The target is a histidine phosphotransferase from *Sediminimonas*, possibly one domain of a longer protein.

Target sequence: MIGSRICHDLISPIGAIMNGLEMMHLSEVPPSPEIDLIDECATHASARIRFFRLAYGETNTDYSISGTEIRDILDAMTLNGRVSYDWQVNGDVKRHEARIAFLGLQCLEAVLPRGGRITVKRPHTGIWQLVAEGHNMNMSADLAGMLRDGPKADALCAANVHFAMLSGVLRGAGRKPELEGTADTGTVTLRF

The starting binder, a 64-residue miniprotein and the first reference: NRAEKVAERYRLENLAEVLKKLKEPIKKSSPHSGDDTKKQLKFLIEIVDNILDNIEELEAESEN

The two are predicted to dock like this:
């Protein structure tokens, strides 16, 4: 699967960056704003790989993922990023549910081209609520339609492709999505 | 499928953007660092450049 190419081909090189930074800190490199920024960007990149592995990597079993691991990933992805993440889900999450929620996060990242905040709640087992807040949001009726009905013949792009993927995943799971909000309100809510 | 290939391309581009942010602070830090730290920073740049090359290769493959 093409998604797994990121997971298989890039994990080791990203690990090499993290190892190199660790060696620098053991050498007592003086703190500086530049070193702090290097640390943040590398931590973010490493966390993005971990995120992709959970969301799109192959899985042999549907194990539970701790809320701590999920928050560690999402907090690290907030470092020197356009989007901050607030994971308010308590307890462990089955991997198949986490994968769907992470795909939903990618949908809402596309709604926030200028950045913002995404809050994740699970009001009930099997029901997710993701709320994006920001300015200059990229939200349209076409996205809601694509999520509800699936893609029409063409025109997949960065703004809509994850919505097309989420639509297919939810239909396969027998779940019905809702997408509410507008750029004017500064809030977009995705439920599923 | 088509959507999955398109999505992979954009996810690779996003990762590349995050990695490219490493290069400027490394360049700003290197002139003010001792010799050992300069070598470590040079090694980090080489790793980042290698990863960015791999991403370009993966993007090219996803178009096929």
């Amino acid at each position: 699967m093409i998604g797994s190419r990121i997971c298989h081909d890039l994990i080791s090189p990203i690990g090499a960056i993290m190892n190199g930074l660790e060696m620098m800190h053991l050498s007592e490199v003086p703190p500086s704003p530049e070193i702090d920024l290097i640390d943040e960007c590398a931590t973010h990149a490493s966390a993005r790989i971990r995120f992709f592995r959970l969301a799109y990597g192959e899985t042999n079993t549907d194990y539970s993922i701790s809320g701590t691991e999920i928050r560690d990933i999402l907090d690290a992805m907030t470092l020197n990023g356009r989007v901050s993440y607030d994971w308010q889900v308590n307890g462990d999450v089955k991997r198949h549910e986490a994968r769907i929620a992470f795909l939903g996060l990618q949908c809402l990242e596309a709604v926030l081209p200028r950045g913002g905040r995404i809050t994740v709640k699970r009001p009930h087992t099997g029901i997710w609520q993701l709320v994006a807040e920001g300015h200059n949001m990229n939200m349209s009726a076409d996205l809601a339609g694509m999520l509800r009905d699936g893609p029409k013949a063409d025109a997949l792009c960065a703004a809509n492709v994850h919505f097309a993927m989420l639509s297919g995943v939810l239909r396969g799971a027998g779940r019905k999505p809702e997408l509410e909000g507008t750029a004017d309100t500064g809030t977009v809510t995705l439920r599923f | 499928n088509r959507a999955e290939k398109v999505a992979e391309r954009y996810r690779l581009e996003n990762l590349a953007e995050v990695l490219k942010k490493l290069k400027e602070p490394i360049k700003k830090s290197s002139p003010h660092s001792g010799d050992d730290t300069k070598k470590q920073l040079k090694f980090l740049i080489e790793i980042v450049d290698n990863i960015l090359d791999n991403i370009e290769e993966l993007e090219a493959e996803s178009e096929n």

Every structure and outcome below is computed, not measured: the effect of each sequence change is inferred from how a structure prediction model scores the interface.

## Design 1: Y10A/V18F/I55E

The first design combines Y10A and V18F, both on the binder's helix 1, with I55E on helix 2. It is far inferior to the reference by the score, and the reference stays as it was. In the reference, binder Y10 packs against target C157 and A158, V18 sits against H44 and A45, and I55 covers L10. The model no longer places the mutated binder with confidence, so no new contacts can be read. A likely contributor is I55E, which sets a charge where a nonpolar side chain had met target L10, but the three mutations cannot be separated.

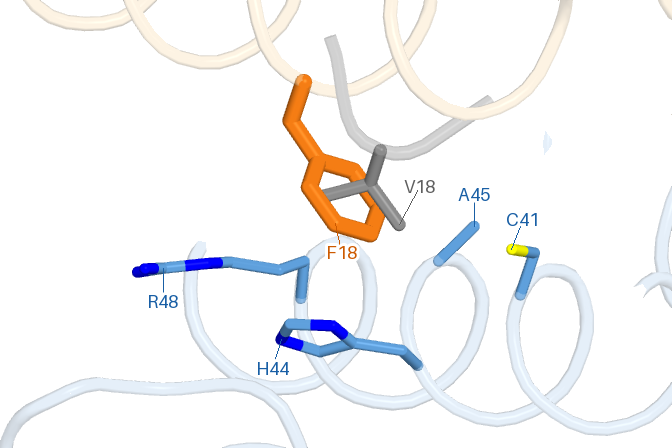
V18F in close-up, with the old side chain gray, the new one orange and target residues C41, H44, A45 and R48 blue. In every panel, a dashed line is a polar contact in that particular model; the discussion ignores those that don't recur across predictions.

## Design 2: R2N/E4Y/Q40V

Here R2N and E4Y change the start of helix 1, and Q40V changes helix 2. By the score this design is far inferior, and it is not carried forward. Binder R2 and E4 lie only at the edge of the interface, near target L156 and near M1 and M165. Q40 does more, packing on target M24 and hydrogen bonding to S27. Valine could still offer a nonpolar surface to M24, but it has no polar group to replace that hydrogen bond, which may be part of the loss. The binding pose itself becomes uncertain.

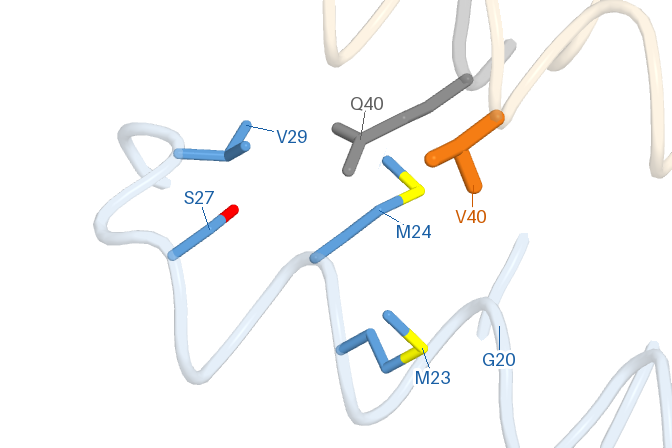
Q40V beside target residues G20, M23, M24, S27 and V29.

## Design 3: L19N/K28P/L58F

This design joins L19N and K28P on helix 1 with L58F on helix 2. The result is far inferior by the score, so the reference is unchanged. Binder L19 packs on target I14 and A45, K28 lies loosely near E34, and L58 rests on R5, D9 and L10. Again the model settles on no reliable pose. Asparagine is a poor match for the nonpolar surroundings of L19, and proline tends to disrupt a helix, so either could plausibly contribute. The role of L58F stays open.

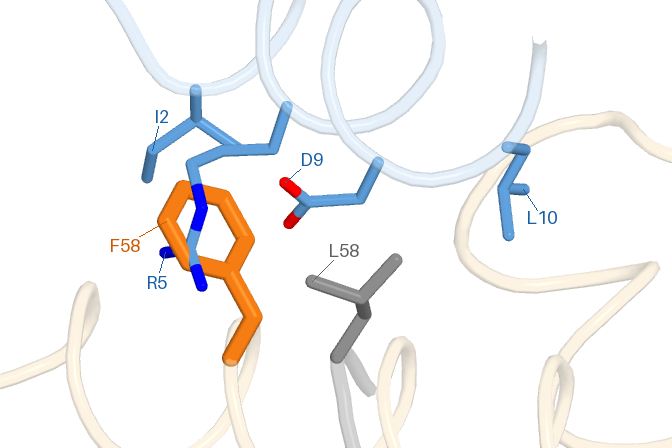
L58F, laid onto the earlier design's pose, near target residues I2, R5, D9 and L10.

## Design 4: A3M/R11I/L19F

All three mutations, A3M, R11I and L19F, fall on helix 1. The design is superior by the score and becomes the new reference. M3 now packs on target L156, A164 and M165, where alanine had only light contact. R11 had packed on F52, Y56, Q106 and H162 and hydrogen bonded to H162; I11 gives up that bond and packs on I6, F52 and Y56. F19 keeps L19's contacts with I14 and A45 and adds I49. The gain fits a larger nonpolar surface facing nonpolar target residues, though no single mutation can claim it.

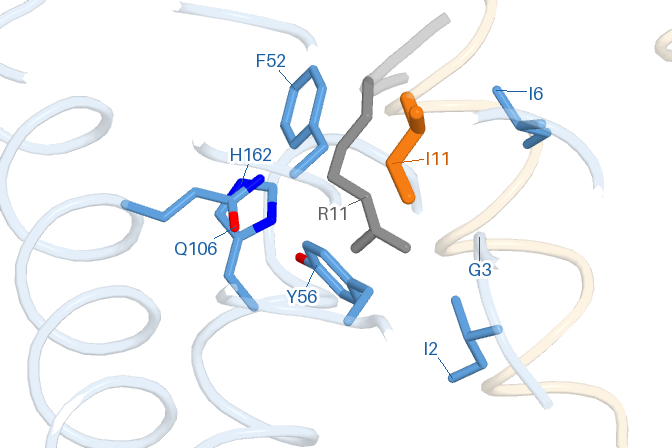
R11I with target residues I2, G3, I6, F52, Y56, Q106 and H162.

## Design 5: N14D/L15F/V18A/L41D

Three helix 1 mutations, N14D, L15F and V18A, are tested with L41D on helix 2. Together they make a design far inferior to the reference, which is retained. In the reference, N14 packs on target F52, L15 on R48 and F52, V18 on H44 and A45, and L41 on M24. None of the replacements can be judged by its contacts, because the pose is no longer confident. The clearest chemical mismatch is probably L41D, which would bring a negative charge to the nonpolar side chain of M24.

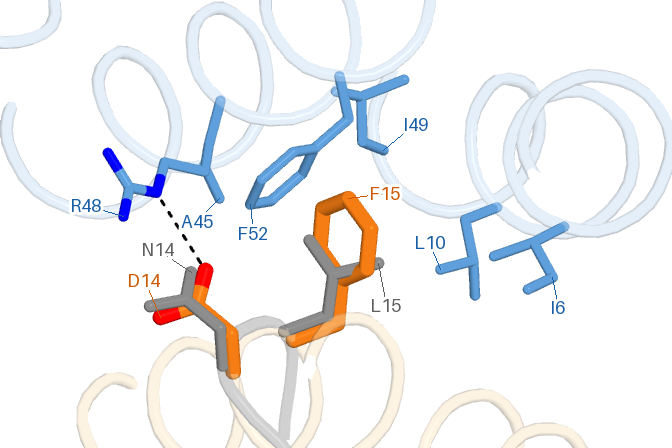
N14D and L15F near target residues I6, L10, A45, R48, I49 and F52.

## Design 6: A7S/L15D

A7S and L15D are neighbors in sequence terms, two turns apart on helix 1. Their design is inferior by the score, and the reference keeps its place. S7 loses the packing that A7 had on target I2. D15 trades L15's contacts with R48 and F52 for packing on L10 and I49 and a salt bridge with R53. That new bridge does not rescue the design, perhaps because aspartate's charge now lies beside the nonpolar L10 and I49. Farther along the helix, F19 also loses its contact with A45.

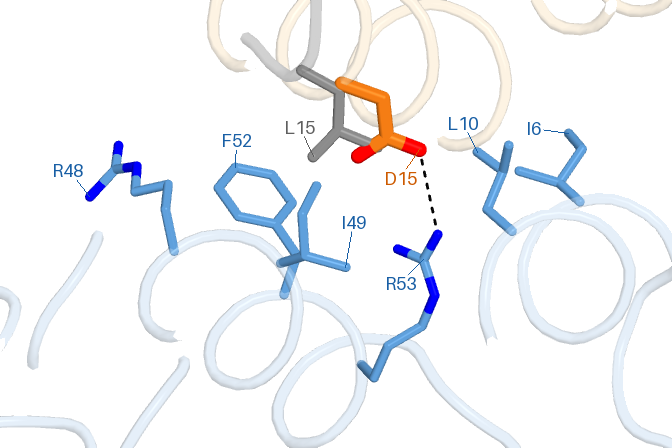
L15D among target residues I6, L10, R48, I49, F52 and R53.

## Design 7: V6L/S30I

V6L lies in the early part of helix 1, and S30I at its far end. This pair is superior by the score and is carried forward as the reference. V6 already packs on target L156, C157 and V161; L6 keeps all three and adds A158. Residue 30 has no steady contact with the target either before or after. The contacts therefore point toward L6, whose longer nonpolar side chain covers slightly more of this surface, but S30I was never tested apart from it and could still matter.

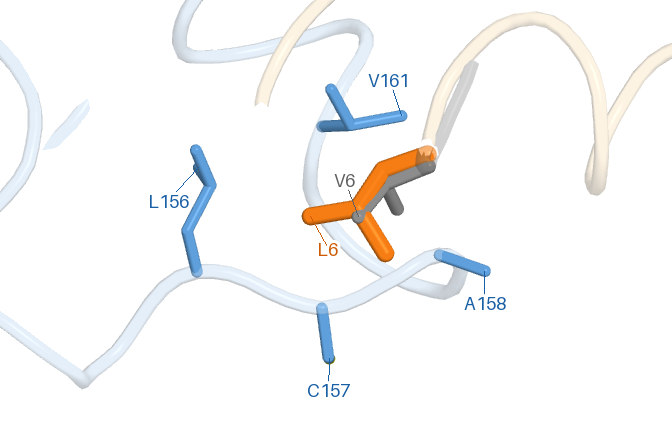
V6L against target residues L156, C157, A158 and V161.

## Design 8: V18F/S29F

Both mutations, V18F and S29F, place phenylalanine on helix 1. By the score the design is far inferior, and the reference does not change. This time the pose can be read. F18 keeps contact with target H44 but exchanges A45 for R48, while F29 packs on E34, I35 and I38, which S29 had only approached. More contact at residue 29 thus comes with a much poorer prediction. One possible reason is size: phenylalanine may be too bulky for the space valine fills beside A45. Binder Y10 also loses its packing on F52.

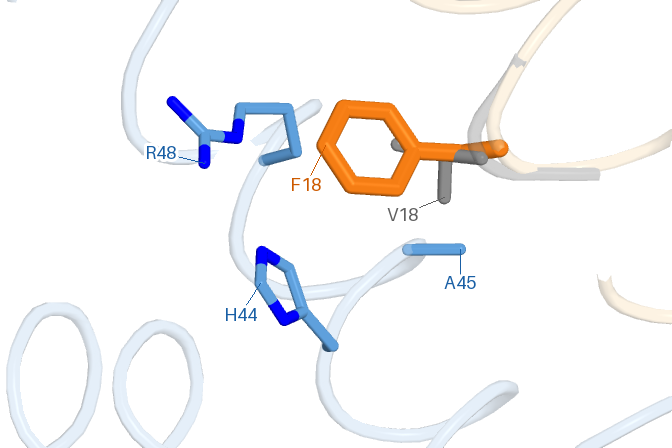
V18F beside target residues H44, A45 and R48.

## Design 9: E8M/N14T/S33H/L58Q

E8M and N14T are on helix 1, S33H is in the loop, and L58Q is on helix 2. The design proves superior by the score and replaces the reference. M8 packs on target I2 and G3, where E8 had packed on I6. T14 keeps F52 and adds R48, while H33 only comes near V29 and I35. Q58 holds L58's packing on R5 and I6 and gains a hydrogen bond to D9. A polar side chain plausibly suits this mixed patch better than a purely nonpolar one, yet the gain belongs to the four mutations together.

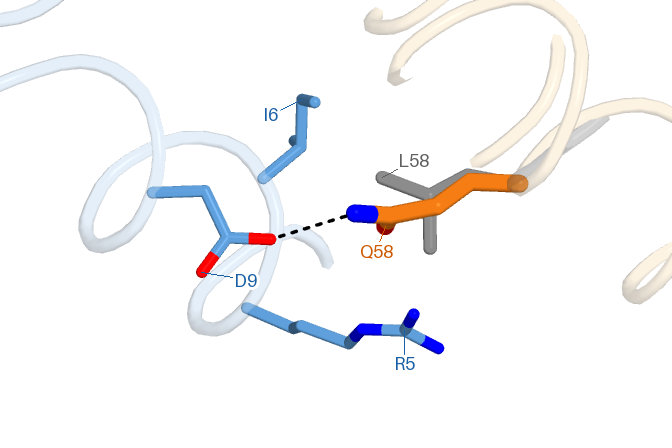
L58Q with target residues R5, I6 and D9.

## Design 10: E13Y/S29A/V48T

E13Y and S29A alter helix 1, and V48T alters helix 2. The design is level with the reference by the score, so the reference stays. Binder residue 13 has no steady target contact as either glutamate or tyrosine. A29, like S29, only skirts target E34 and I38, and T48 remains as loosely placed near I17 as V48 was. Such peripheral positions probably have little influence. Binder Y10 loses its hydrogen bond to target E109 and packs on Q106 instead, with no visible cost overall.

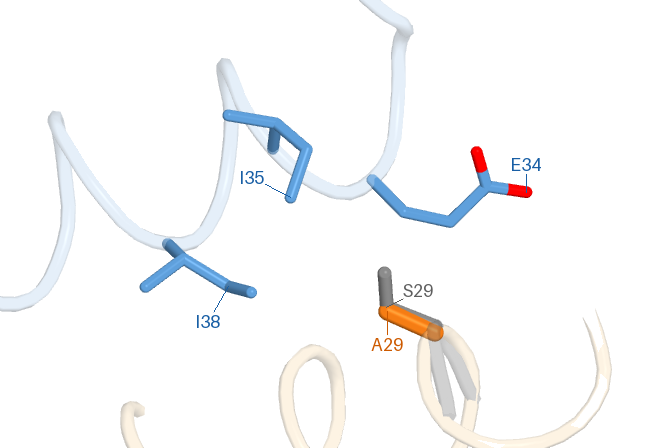
S29A near target residues E34, I35 and I38.

## Design 11: L6Y/Q40L/I47V/I55F

L6Y on helix 1 joins three helix 2 mutations, Q40L, I47V and I55F. It is inferior by the score, leaving the reference in place. Y6 keeps L6's target contacts and adds A158, and L40 still packs on M24 while reaching G20. V47 loses A16 but holds P13 and I17, in keeping with its smaller side chain. F55 moves from I6 to L10. Elsewhere, R2 loses its hydrogen bond to the backbone of L156. Several contacts are gained as well as lost, so the list does not show which mutation is responsible.

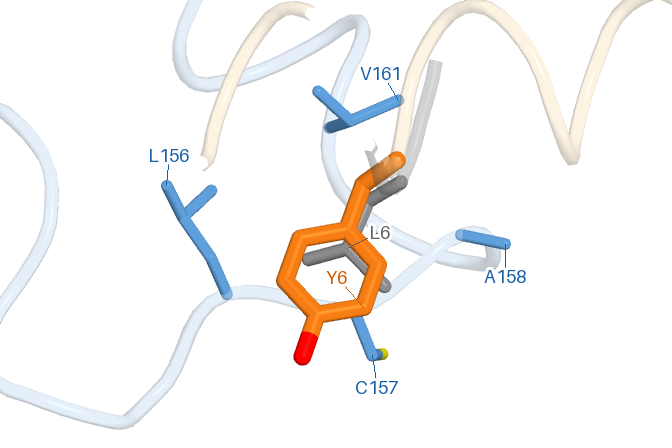
L6Y against target residues L156, C157, A158 and V161.

## Design 12: F19I/S29G/L44F/I51M

F19I and S29G sit on helix 1, facing L44F and I51M on helix 2. The score rates this design far inferior, and the reference is kept. F19 had packed on target L10, I14, A45 and I49; I19 retains only a light touch on A45. F44 keeps I17, loses L21 and takes up L10, I14 and I49, three of the residues F19 had covered. M51 gives up P13 for D9. A large side chain on helix 2 does not appear to make up for a smaller one at residue 19, although S29G and I51M may also contribute.

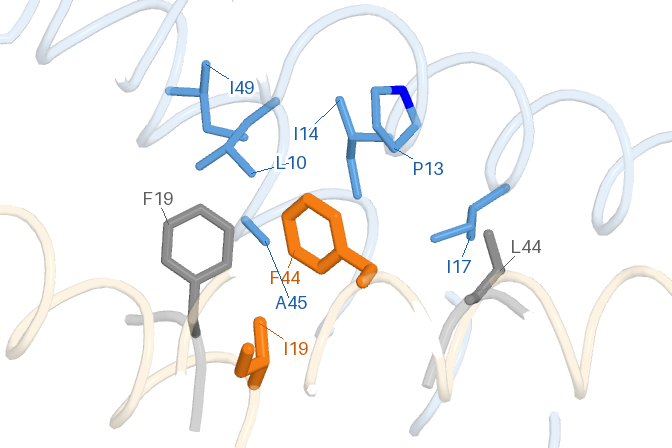
F19I and L44F near target residues L10, P13, I14, I17, A45 and I49, with the old binder laid onto the new pose.

## Design 13: K28D/S29A

K28D and S29A are adjacent, near the end of helix 1. They leave the score about where it was, and the reference is not replaced. K28 has no steady target contact, while D28 comes near E34. A29 packs on that same target residue. Aspartate and E34 carry like charges, which would not be expected to help, but the contact is slight and any penalty is too small to show. Y10's hydrogen bond to target E109 disappears here too, again without a visible change in the result.

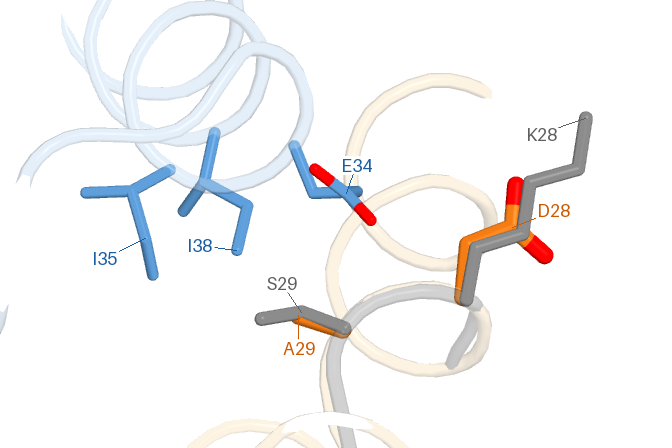
K28D and S29A beside target residues E34, I35 and I38.

## Design 14: L6Y/Q40N/I55T

L6Y on helix 1 is now combined with Q40N and I55T on helix 2. This design is inferior by the score and is set aside. Y6 again packs on target L156, C157, A158 and V161, and N40 still reaches M24. T55, however, has no steady contact where I55 had packed on I6, a loss consistent with a smaller, more polar side chain. M3 also loses L156, and A7 loses I2. The loss at residue 55 is the clearest local change, but the mutations were not tested separately.

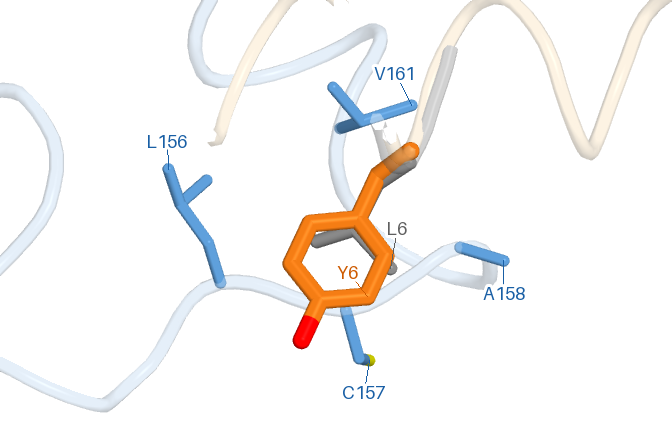
L6Y with target residues L156, C157, A158 and V161.

## Design 15: E4K/L12F/L22I

E4K, L12F and L22I are spread along helix 1. The score barely distinguishes this design from the reference, which remains. K4 still packs on target I2 despite its reversed charge, and F12 still packs on I6. I22 holds C41 and A42 but loses I17 and I38. Y10 exchanges its hydrogen bond to E109 for one to Q106, and N54 loses its bond to D9. Since all three replacements keep some of the original packing, these positions seem to tolerate modest changes, at least in this combination.

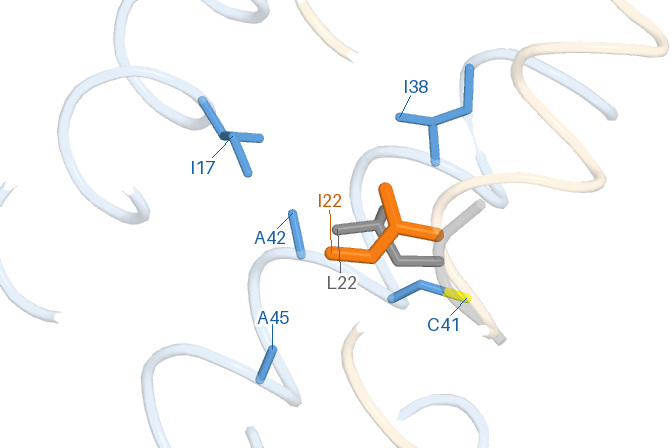
L22I among target residues I17, I38, C41, A42 and A45.

## Design 16: R2D/M8L/I26W/I51L

R2D, M8L and I26W change helix 1, and I51L changes helix 2. The design is far inferior by the score, so it is not adopted. R2 hydrogen bonds to the backbone of target L156 and packs on it, M8 packs on I2 and G3, I26 on I38, and I51 on L10 and P13. The pose becomes uncertain, hiding what the new residues would do. R2D is the sharpest chemical change, replacing a long positive side chain with a short negative one, but the blame cannot be assigned to it alone.

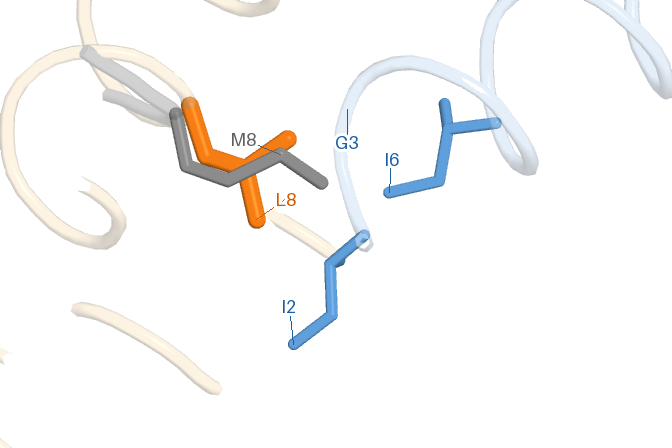
M8L near target residues I2, G3 and I6.

## Design 17: Y10F/L15E

Y10F and L15E both lie on the face of helix 1 near target F52. The design is far inferior by the score, and the reference stands. F10 keeps F52 and H162 and adds Q106 and A158, but without its hydroxyl it cannot hydrogen bond to E109. E15 packs on L10, R48, I49 and F52, losing I6. Because that hydrogen bond vanished earlier at no visible cost, its loss alone is an unlikely explanation; a charge at residue 15 amid nonpolar neighbors may weigh more.

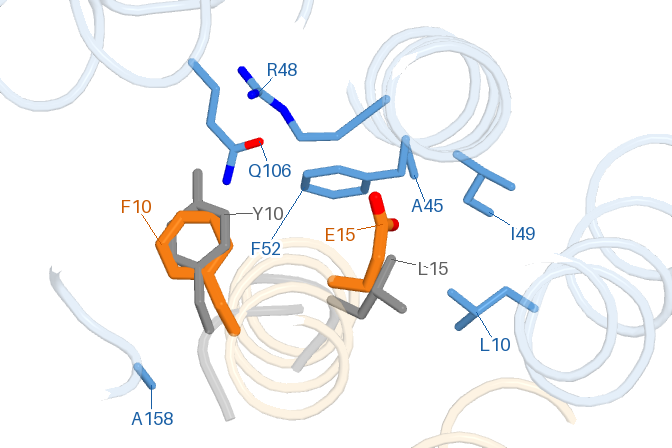
Y10F and L15E with target residues L10, A45, R48, I49, F52, Q106 and A158.

The best design overall is the one reached with E8M/N14T/S33H/L58Q, predicted to be far superior to the starting binder.

Final sequence: NRMEKLAMRYILETLAEVFKKLKEPIKKSIPHHGDDTKKQLKFLIEIVDNILDNIEEQEAESEN

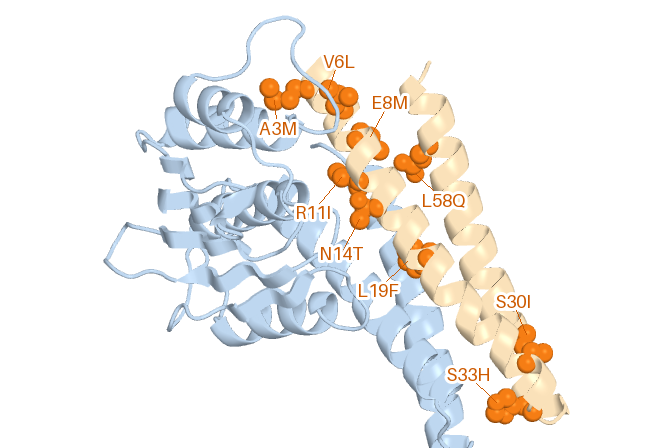
The whole final complex, with the target pale blue, the binder pale orange and the side chains that differ from the start shown as orange spheres.

## What this target wants from a binder

The predictions favor two helices that present a mostly nonpolar face. On helix 1, M3, L6 and M8 cover the target's I2 and the stretch from L156 to M165, while I11, L15 and F19 fill the center around I6, F52, A45 and I49. Residue 15 is best kept as leucine: phenylalanine, aspartate and glutamate all appear only in designs that lose. Residue 18 favors valine, since neither alanine nor phenylalanine appears in a successful design. Residue 19 favors a large nonpolar side chain, phenylalanine above all, and residue 6 favors leucine over tyrosine.

On helix 2, L44, I47, I51 and I55 supply nonpolar packing against L10, P13, I17 and neighboring residues. At residue 55, glutamate, threonine and phenylalanine all accompany poorer scores. Q40 also outlasts valine, leucine and asparagine, though never in isolation. Polarity is useful at the rim, where Q58 and E61 meet target D9 and R5, and where R2 reaches the backbone of L156.

The main things to avoid are charges within the nonpolar center and bulky or undersized replacements at closely packed positions. Residues 13, 28 and 48 offer more freedom, as does residue 29 for alanine, although K28P and S29F appear in designs that fare far worse. Most mutations were tested in groups, so these remain preferences of the predictions, not proven rules.